The target is a C2 domain-containing protein from Candidatus Pacearchaeota.

Target sequence: MRIIGIKFKKISAEKFKEEQKNIELKSNFTLKEVEKDNKISKLSVNPVYNFNFVYLIDYDDIASLVFEGSVYIEVEEDKVKEIEKNKNNVDNDLKKMILDFVLSKTYIESLHLEERLGLPFHIRPPQVTFQKSNDSKDKKDK

Starting binder sequence: MSNSLTVYKRYELDGKVIISFRDEDGNVLARMRAKVDPEKVEELERVVLSNLVDAYEKLRELAKRDKEAGREYLREVFKGEDFYGLEPIPV

Modelled complex:
């Protein structure tokens, strides 16, 4: 199986209020409908399936980011029956492949939206380092 | 099983992240602590979610009976991810 593309249907960011103490982020990834794409399948050697997804980053009652779209996957003929049978519980290896791709395609946009809305970025590490430049042993092992 | 996957993260001031896994009712099944490098924030979420795809059902089964069993299972699941400093912690 091979990912041949992604299309976004919705990219949304909403901020509901400004308080941002002790924020717990919820990340949710959901595969919705899985369906054969007849248009793209006519242009491909193998059948092409649309994996509809929603990726939600939820800042509790403060804000919400939503990425909704479709991942297009070329499916070898000997795998088509398995895909059609398991639309409601996609194989875990396939889930991971789709998830990894969606995360890679949404990372920069999520940071941009978080900055524009004044939300905490995914991480705020300690920002001040007072380090003299000559200590060659000052490493965390290993 | 479900085509849905959820993770909860709380960022702490010292650069650590508390990661929580919950069931469908919102009950905490397990927790991990991770050091988060700014250059690796994207990879942390991917690593956690990807391993959870395989691990969730067994984690849910174990942790509902015994939280320590769930914690030991997470230690096994994430033992290859020492690079992020992922450490299961008590619920």
């Amino acid at each position: 199986m091979r990912i041949i593309g992604i299309k976004f249907k919705k990219i949304s960011a909403e901020k509901f209020k400004e308080e941002q103490k002790n924020i717990e982020l919820k990340s949710n990834f959901t595969l919705k409908e899985v369906e054969k794409d007849n248009k793209i399948s006519k242009l491909s050697v193998n059948p092409v399936y649309n994996f509809n997804f929603v990726y939600l980053i939820d800042y509790d009652d403060i804000a919400s980011l939503v990425f909704e779209g479709s991942v297009y996957i070329e499916v070898e003929e000997d795998k088509v029956k398995e895909i059609e049978k398991n639309k409601n519980n996609v194989d875990n290896d396939l889930k991971k492949m789709i998830l990894d791709f969606v995360l890679s395609k949404t990372y920069i946009e999520s940071l941009h939206l978080e900055e524009r809305l004044g939300l905490p970025f995914h991480i705020r590490p300690p920002q001040v380092t007072f380090q003299k430049s000559n200590d060659s042993k000052d490493k965390k092992d290993k | 099983m479900s085509n849905s996957l959820t993770v909860y993260k709380r960022y702490e001031l010292d650069g650590k992240v508390i990661i929580s896994f919950r069931d469908e009712d919102g009950n905490v099944l397990a927790r991990m602590r991770a050091k988060v490098d700014p250059e690796k924030v994207e990879e942390l979420e991917r690593v956690v979610l990807s391993n959870l795809v395989d691990a969730y059902e067994k984690l849910r089964e174990l942790a509902k009976r015994d939280k320590e069993a769930g914690r030991e299972y997470l230690r096994e699941v994430f033992k290859g991810e020492d690079f992020y400093g992922l450490e299961p912690i008590p619920v």

All structures here are modeled, and every statement about binding is a prediction drawn from them, not a measurement.

## Variant 1

S2F+G15S lowers predicted affinity. Binder position 2 keeps its backbone hydrogen bond to target K95, and position 15 makes no steady contact. However, binder N3 loses hydrogen bonds to the backbone of target K87 and V90, suggesting a disturbed N-terminal loop.

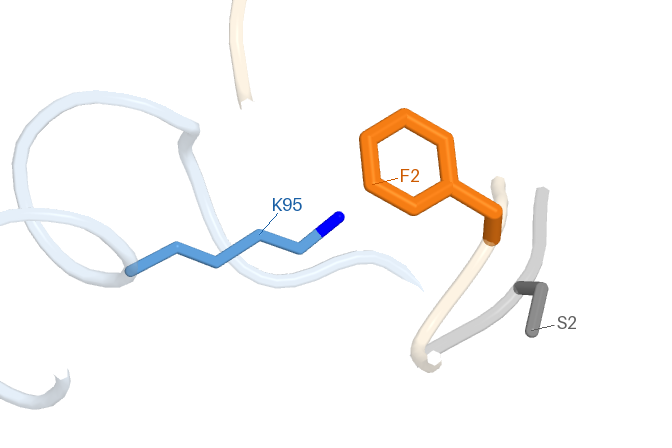
S2F near target K95, with the old binder overlaid on the new pose: old side chain gray, new orange, target residues blue. Dashes in these pictures mark polar contacts in a single prediction; the text follows the consensus of the predictions, so the two can differ.

## Variant 2

With T6S+L49M+V53I, predicted affinity is higher, and this variant becomes the incumbent. On the binder's helix, the longer I53 reaches target L99 while still touching N92, K95 and K96. Binder M49 keeps target L99 and trades L103 for S27, while binder S6 preserves threonine's contacts. Fuller nonpolar packing around target L99 may explain the gain.

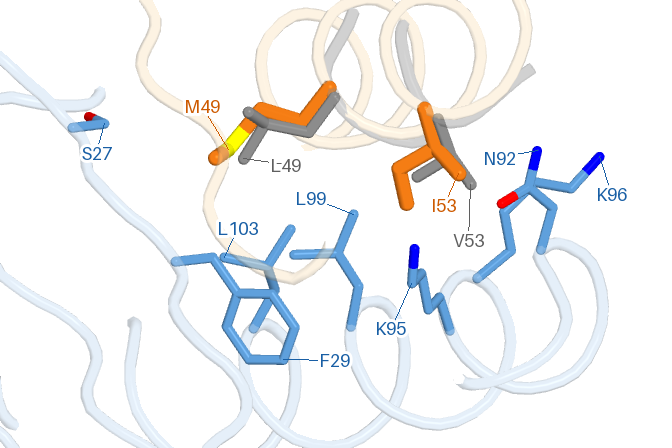
V53I and L49M among target S27, N92, K95, K96, L99 and L103.

## Variant 3

Predicted affinity is far lower for V41I+E45K+M49K, which yields no reliable model of the complex. In the incumbent, binder E45 hydrogen-bonds to target S27 and Y55, and binder M49 touches target L99. Burying lysines among these uncharged residues is probably costly.

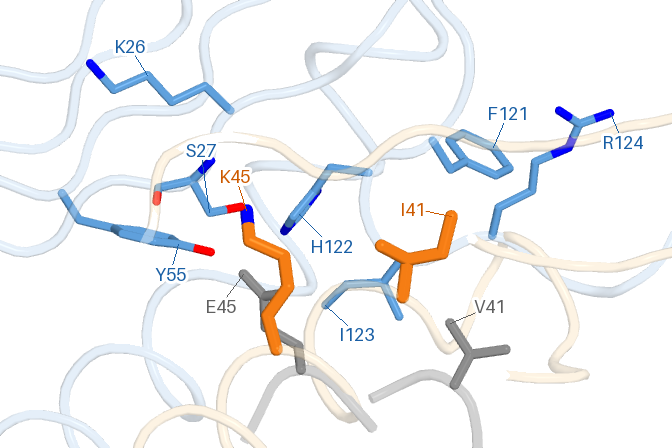
E45K and V41I overlaid on the earlier pose, near target S27, Y55, I123 and R124.

## Variant 4

S6K+Y11N also gives far lower predicted affinity, and its placement is uncertain. It removes the binder Y11 ring, which lay against target H122 and R124, and puts a positive charge where binder S6 touched target K26. Lost packing or repulsion could be responsible.

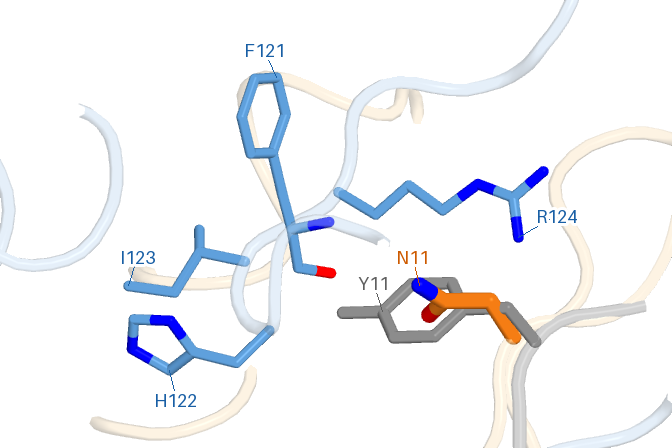
Y11N overlaid on the earlier pose, beside target F121 to R124.

## Variant 5

For V36I+M49L+I53T, predicted affinity falls sharply. Binder I36 gains contact with target R124, but binder L49 no longer reaches target S27, and binder T53 loses target L99. The smaller, polar threonine plausibly covers this nonpolar patch poorly.

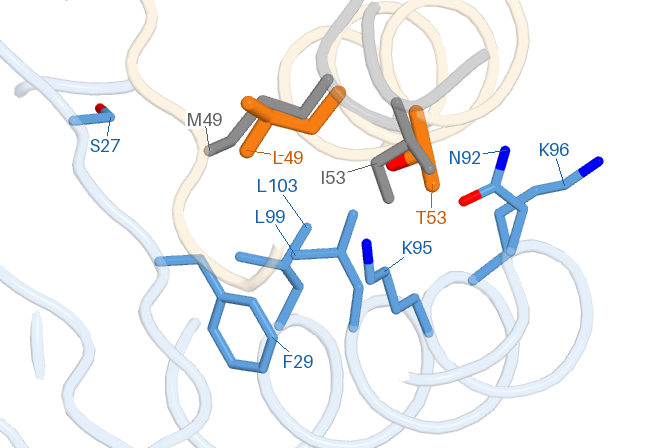
I53T and M49L near target S27, N92, K95, K96 and L99.

## Variant 6

L5V+V41P raises predicted affinity and becomes the incumbent. In the binder's first strand, V5 retains backbone pairing with target F29 and now also rests against it. In the helix, P41 extends valine's contact with target I123 and R124 to P125 and P126. Both compact side chains appear to fit closely, though their contributions cannot be separated.

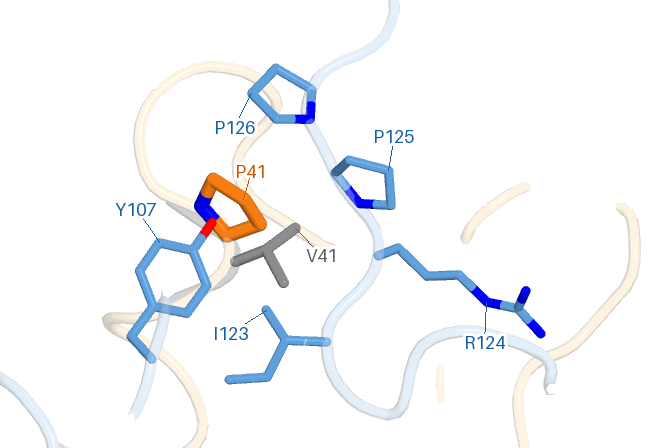
V41P beside target Y107 and I123 to P126.

## Variant 7

V5I+M49L leaves predicted affinity essentially unchanged, so the incumbent stays. Binder I5 gives up packing against target F29 but gains a backbone hydrogen bond to N28. Binder L49 keeps only target L99. Leucine's acceptability here points toward I53T as the larger problem in variant 5.

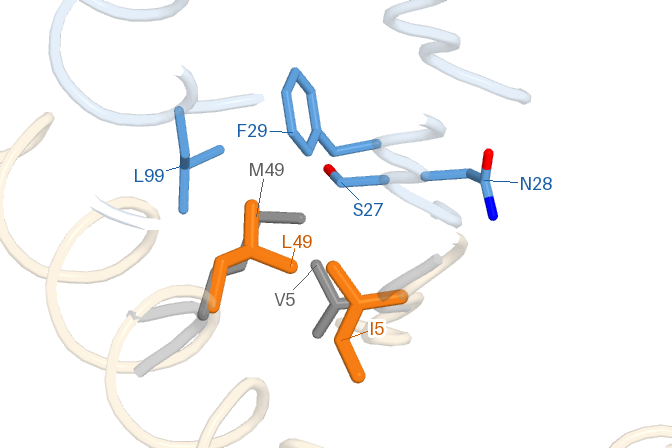
V5I and M49L near target S27, N28, F29 and L99.

## Variant 8

Predicted affinity is lower with Y11D+E42S+I53W. Binder D11 replaces tyrosine's contacts with a salt bridge to target R124, and binder S42 keeps glutamate's neighbors. Binder W53 reaches target F29 and L99 but leaves N92 and K96, while binder D54 also loses packing against target K96. The large ring may sit awkwardly between the helices.

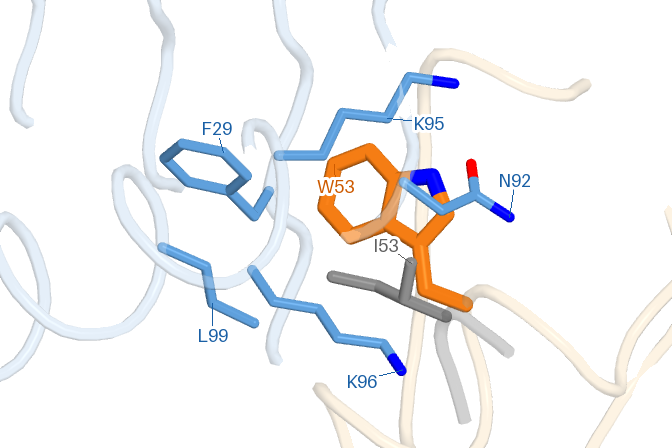
I53W among target F29, N92, K95, K96 and L99.

## Variant 9

R10A+I53M lowers predicted affinity. Binder A10 loses arginine's contact with target N22. Binder M53 adds target F29 and L99, yet binder D54 again loses packing against target K96. Extra reach does not guarantee a gain, perhaps because flexible methionine fits less firmly than isoleucine.

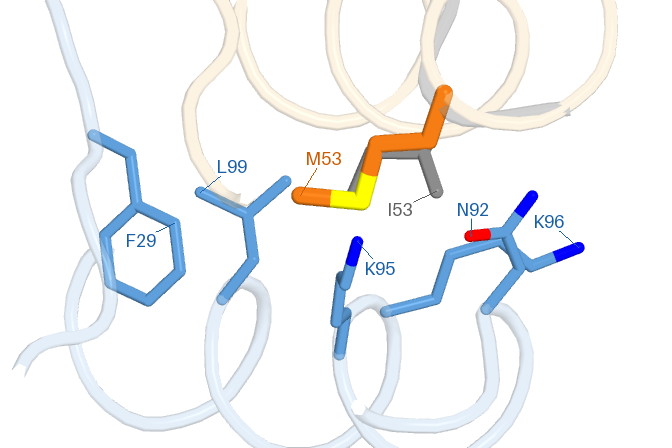
I53M among target F29, N92, K95, K96 and L99.

## Variant 10

With S6T+K9F, predicted affinity is about the same, and neither replacement is kept. Binder T6 preserves the hydrogen bond to target N28 and touches K26. Binder F9 retains backbone pairing with target L25, but loses lysine's hydrogen bond to the target H122 backbone without gaining packing.

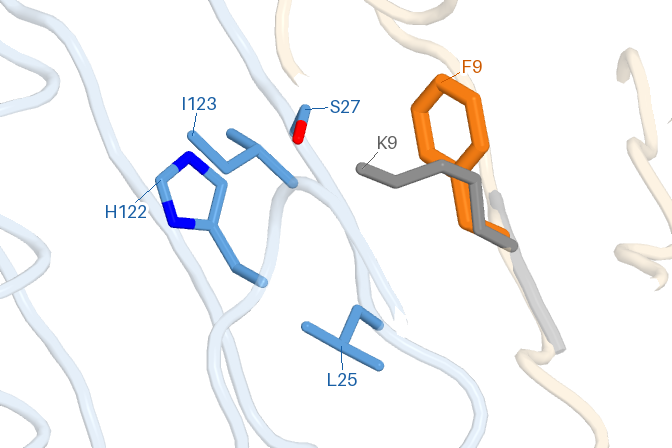
K9F near target L25, S27, H122 and I123.

## Variant 11

S6Y+Y8H makes predicted affinity much lower. Binder Y6 leans against target N28 without serine's hydrogen bond, and the smaller H8 keeps target K26 but loses E24. A hydroxyl at the end of a ring is presumably too distant to stand in for serine's.

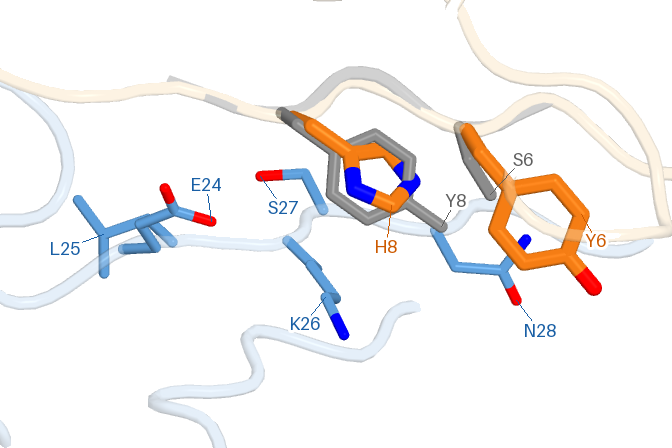
Y8H and S6Y along target E24 to N28.

## Variant 12

A large drop in predicted affinity follows S2N+S4T+M49V. Binder N2 keeps the backbone bond to target K95, but binder T4 loses the hydrogen bond to target N28. The short binder V49 retains target L99 while losing S27 and N28. Leucine lost the same contacts harmlessly in variant 7, so that loss alone is an unlikely explanation.

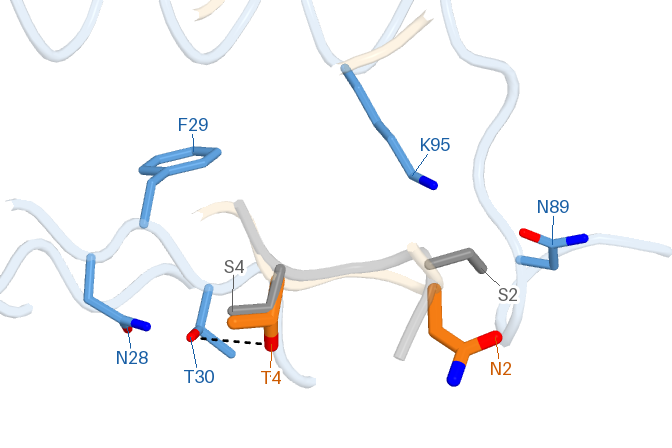
S4T and S2N near target N28, F29, T30 and K95.

## Variant 13

Predicted affinity is far lower for V5M+S6L+E39F. Binder M5 keeps backbone pairing with target F29 but not the packing, and binder F39 finds no steady partner. Binder L6 touches target K26 and N28, but its side chain cannot hydrogen-bond, again suggesting that this position needs a small hydroxyl residue.

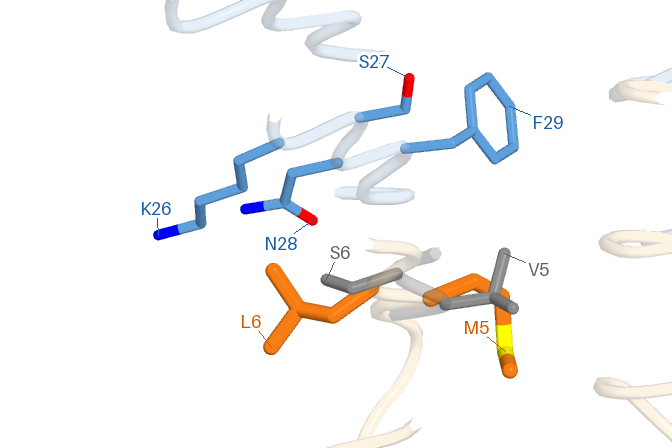
V5M and S6L along target K26 to F29.

## Variant 14

R10V+R46K+I53T lowers predicted affinity greatly. Binder V10 shifts from target N22 to E24. Binder K46 exchanges the salt bridge with target D100 for a hydrogen bond to S104, and binder T53 loses target N92. The helix thus gives up both a charge pair and nonpolar bulk, either of which could matter.

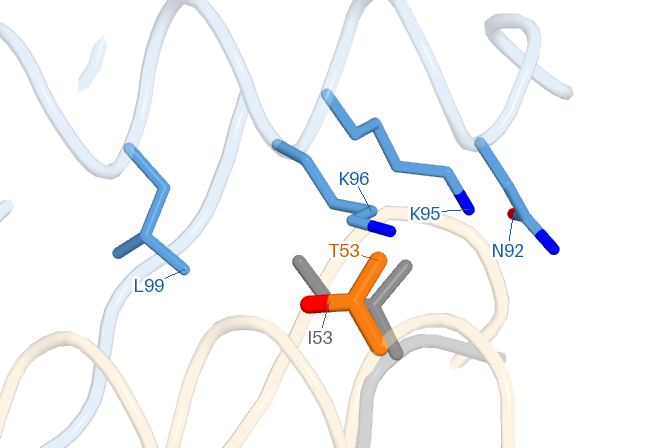
I53T near target N92, K95, K96 and L99.

## Variant 15

With V5T+V7S, predicted affinity is far lower, and no dependable pose emerges. The incumbent's valines pair through their backbones with target F29 and S27. Polar replacements could make the same bonds, so the likely cost is lost hydrophobic burial or a less stable strand.

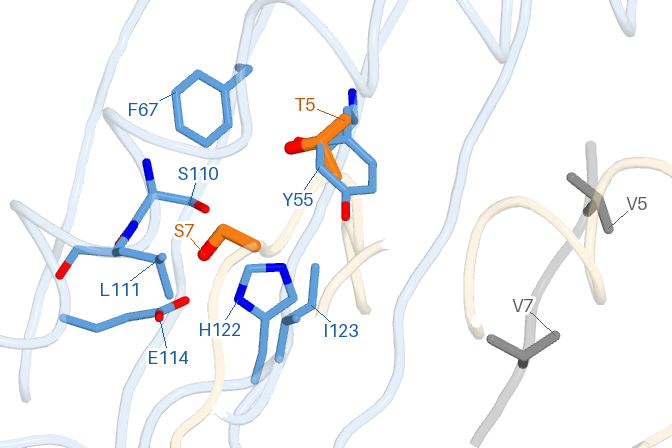
V5T and V7S overlaid on the earlier pose, with target Y55, F67, L111 and I123.

## Variant 16

P38N+R46W+D54S brings a steep fall in predicted affinity. Binder position 38 remains peripheral. Binder W46 still touches target L103 but loses the salt bridge to D100, and binder S54 loses the one to target K96. New hydrogen bonds from binder S50 to both charged residues apparently do not compensate.

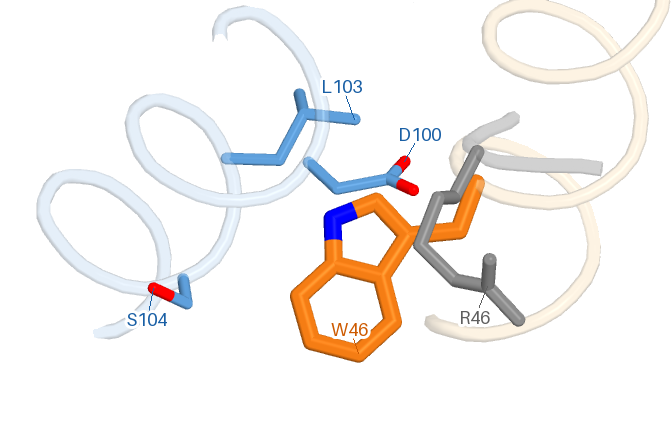
R46W beside target D100, L103 and S104.

## Variant 17

Y11E+E42W has little effect on predicted affinity, and the incumbent stands. Binder E11 loses target H122 but lies along R124 and forms a salt bridge with it. Binder W42 keeps target Y107 and trades I123 for P126. Glutamate may be long enough to replace some of tyrosine's packing, unlike aspartate or asparagine.

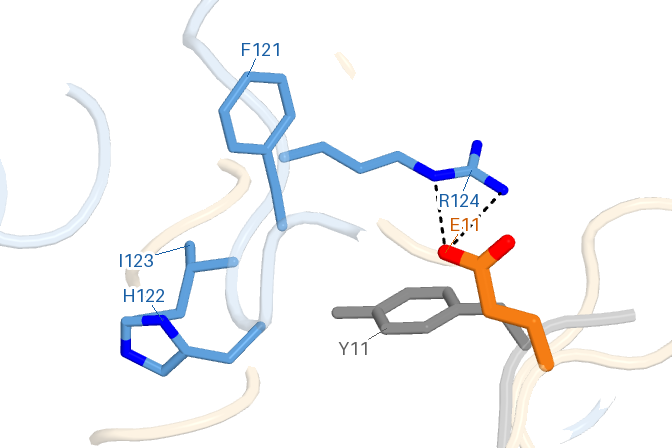
Y11E beside target F121 to R124.

## Variant 18

Predicted affinity is higher with K9Y+E45L, the new incumbent. Binder Y9 keeps backbone pairing with target L25, nestles against L25, K26, S27 and H122, and hydrogen-bonds to S27. Binder L45 gives up glutamate's hydrogen bonds to target S27 and Y55 and touches I123. The replacements may cooperate, with tyrosine taking over the bond to target S27 as leucine removes a partly buried charge.

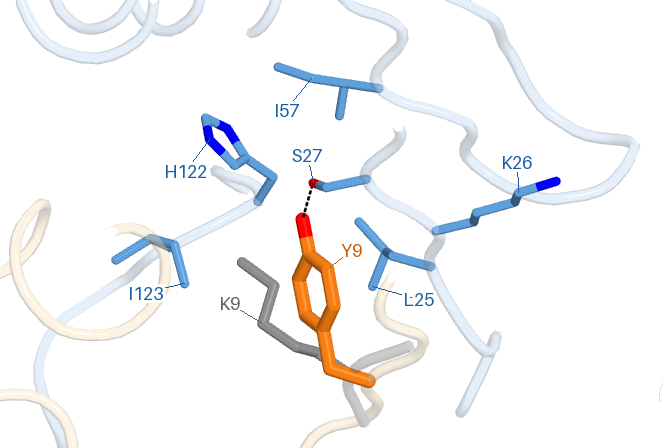
K9Y among target L25, K26, S27, I57, H122 and I123.

## The final design

Variant 18 is the best overall, carrying L5V+T6S+K9Y+V41P+E45L+L49M+V53I. Its modeled interface is confident, and its predicted affinity is far higher than that of the starting binder.

Final binder sequence: MSNSVSVYYRYELDGKVIISFRDEDGNVLARMRAKVDPEKPEELLRVVMSNLIDAYEKLRELAKRDKEAGREYLREVFKGEDFYGLEPIPV

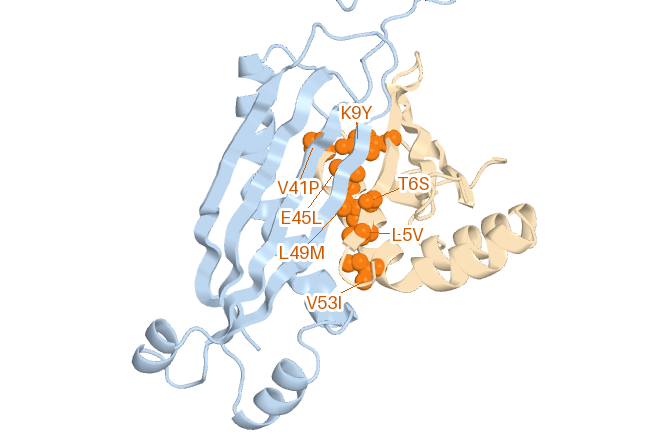
The final complex, with the target pale blue, the binder pale orange and the changed side chains as orange spheres.

The predictions favor a binder whose residues 3 to 9 pair through their backbone with target L25 to L31. Along this stretch they favor serine at 4, valine or isoleucine at 5, serine or threonine at 6, valine at 7, and tyrosine at 8 and 9. Binder position 11 suits tyrosine, or possibly glutamate, against target R124.

On the binder's helix, they favor leucine at 45 against target I123, and methionine or leucine at 49 with isoleucine at 53 around target L99. Binder R46 and D54 supply salt bridges to target D100 and K96. Proline at 41 accompanies a gain, although it has no steady contact in the final model.

The predictions disfavor polar residues at binder positions 5 and 7 together, large ones at 6, lysines at 45 and 49, threonine or longer side chains than isoleucine at 53, and loss of the helix's salt bridges. Because every variant combines replacements, each single-position preference remains an inference.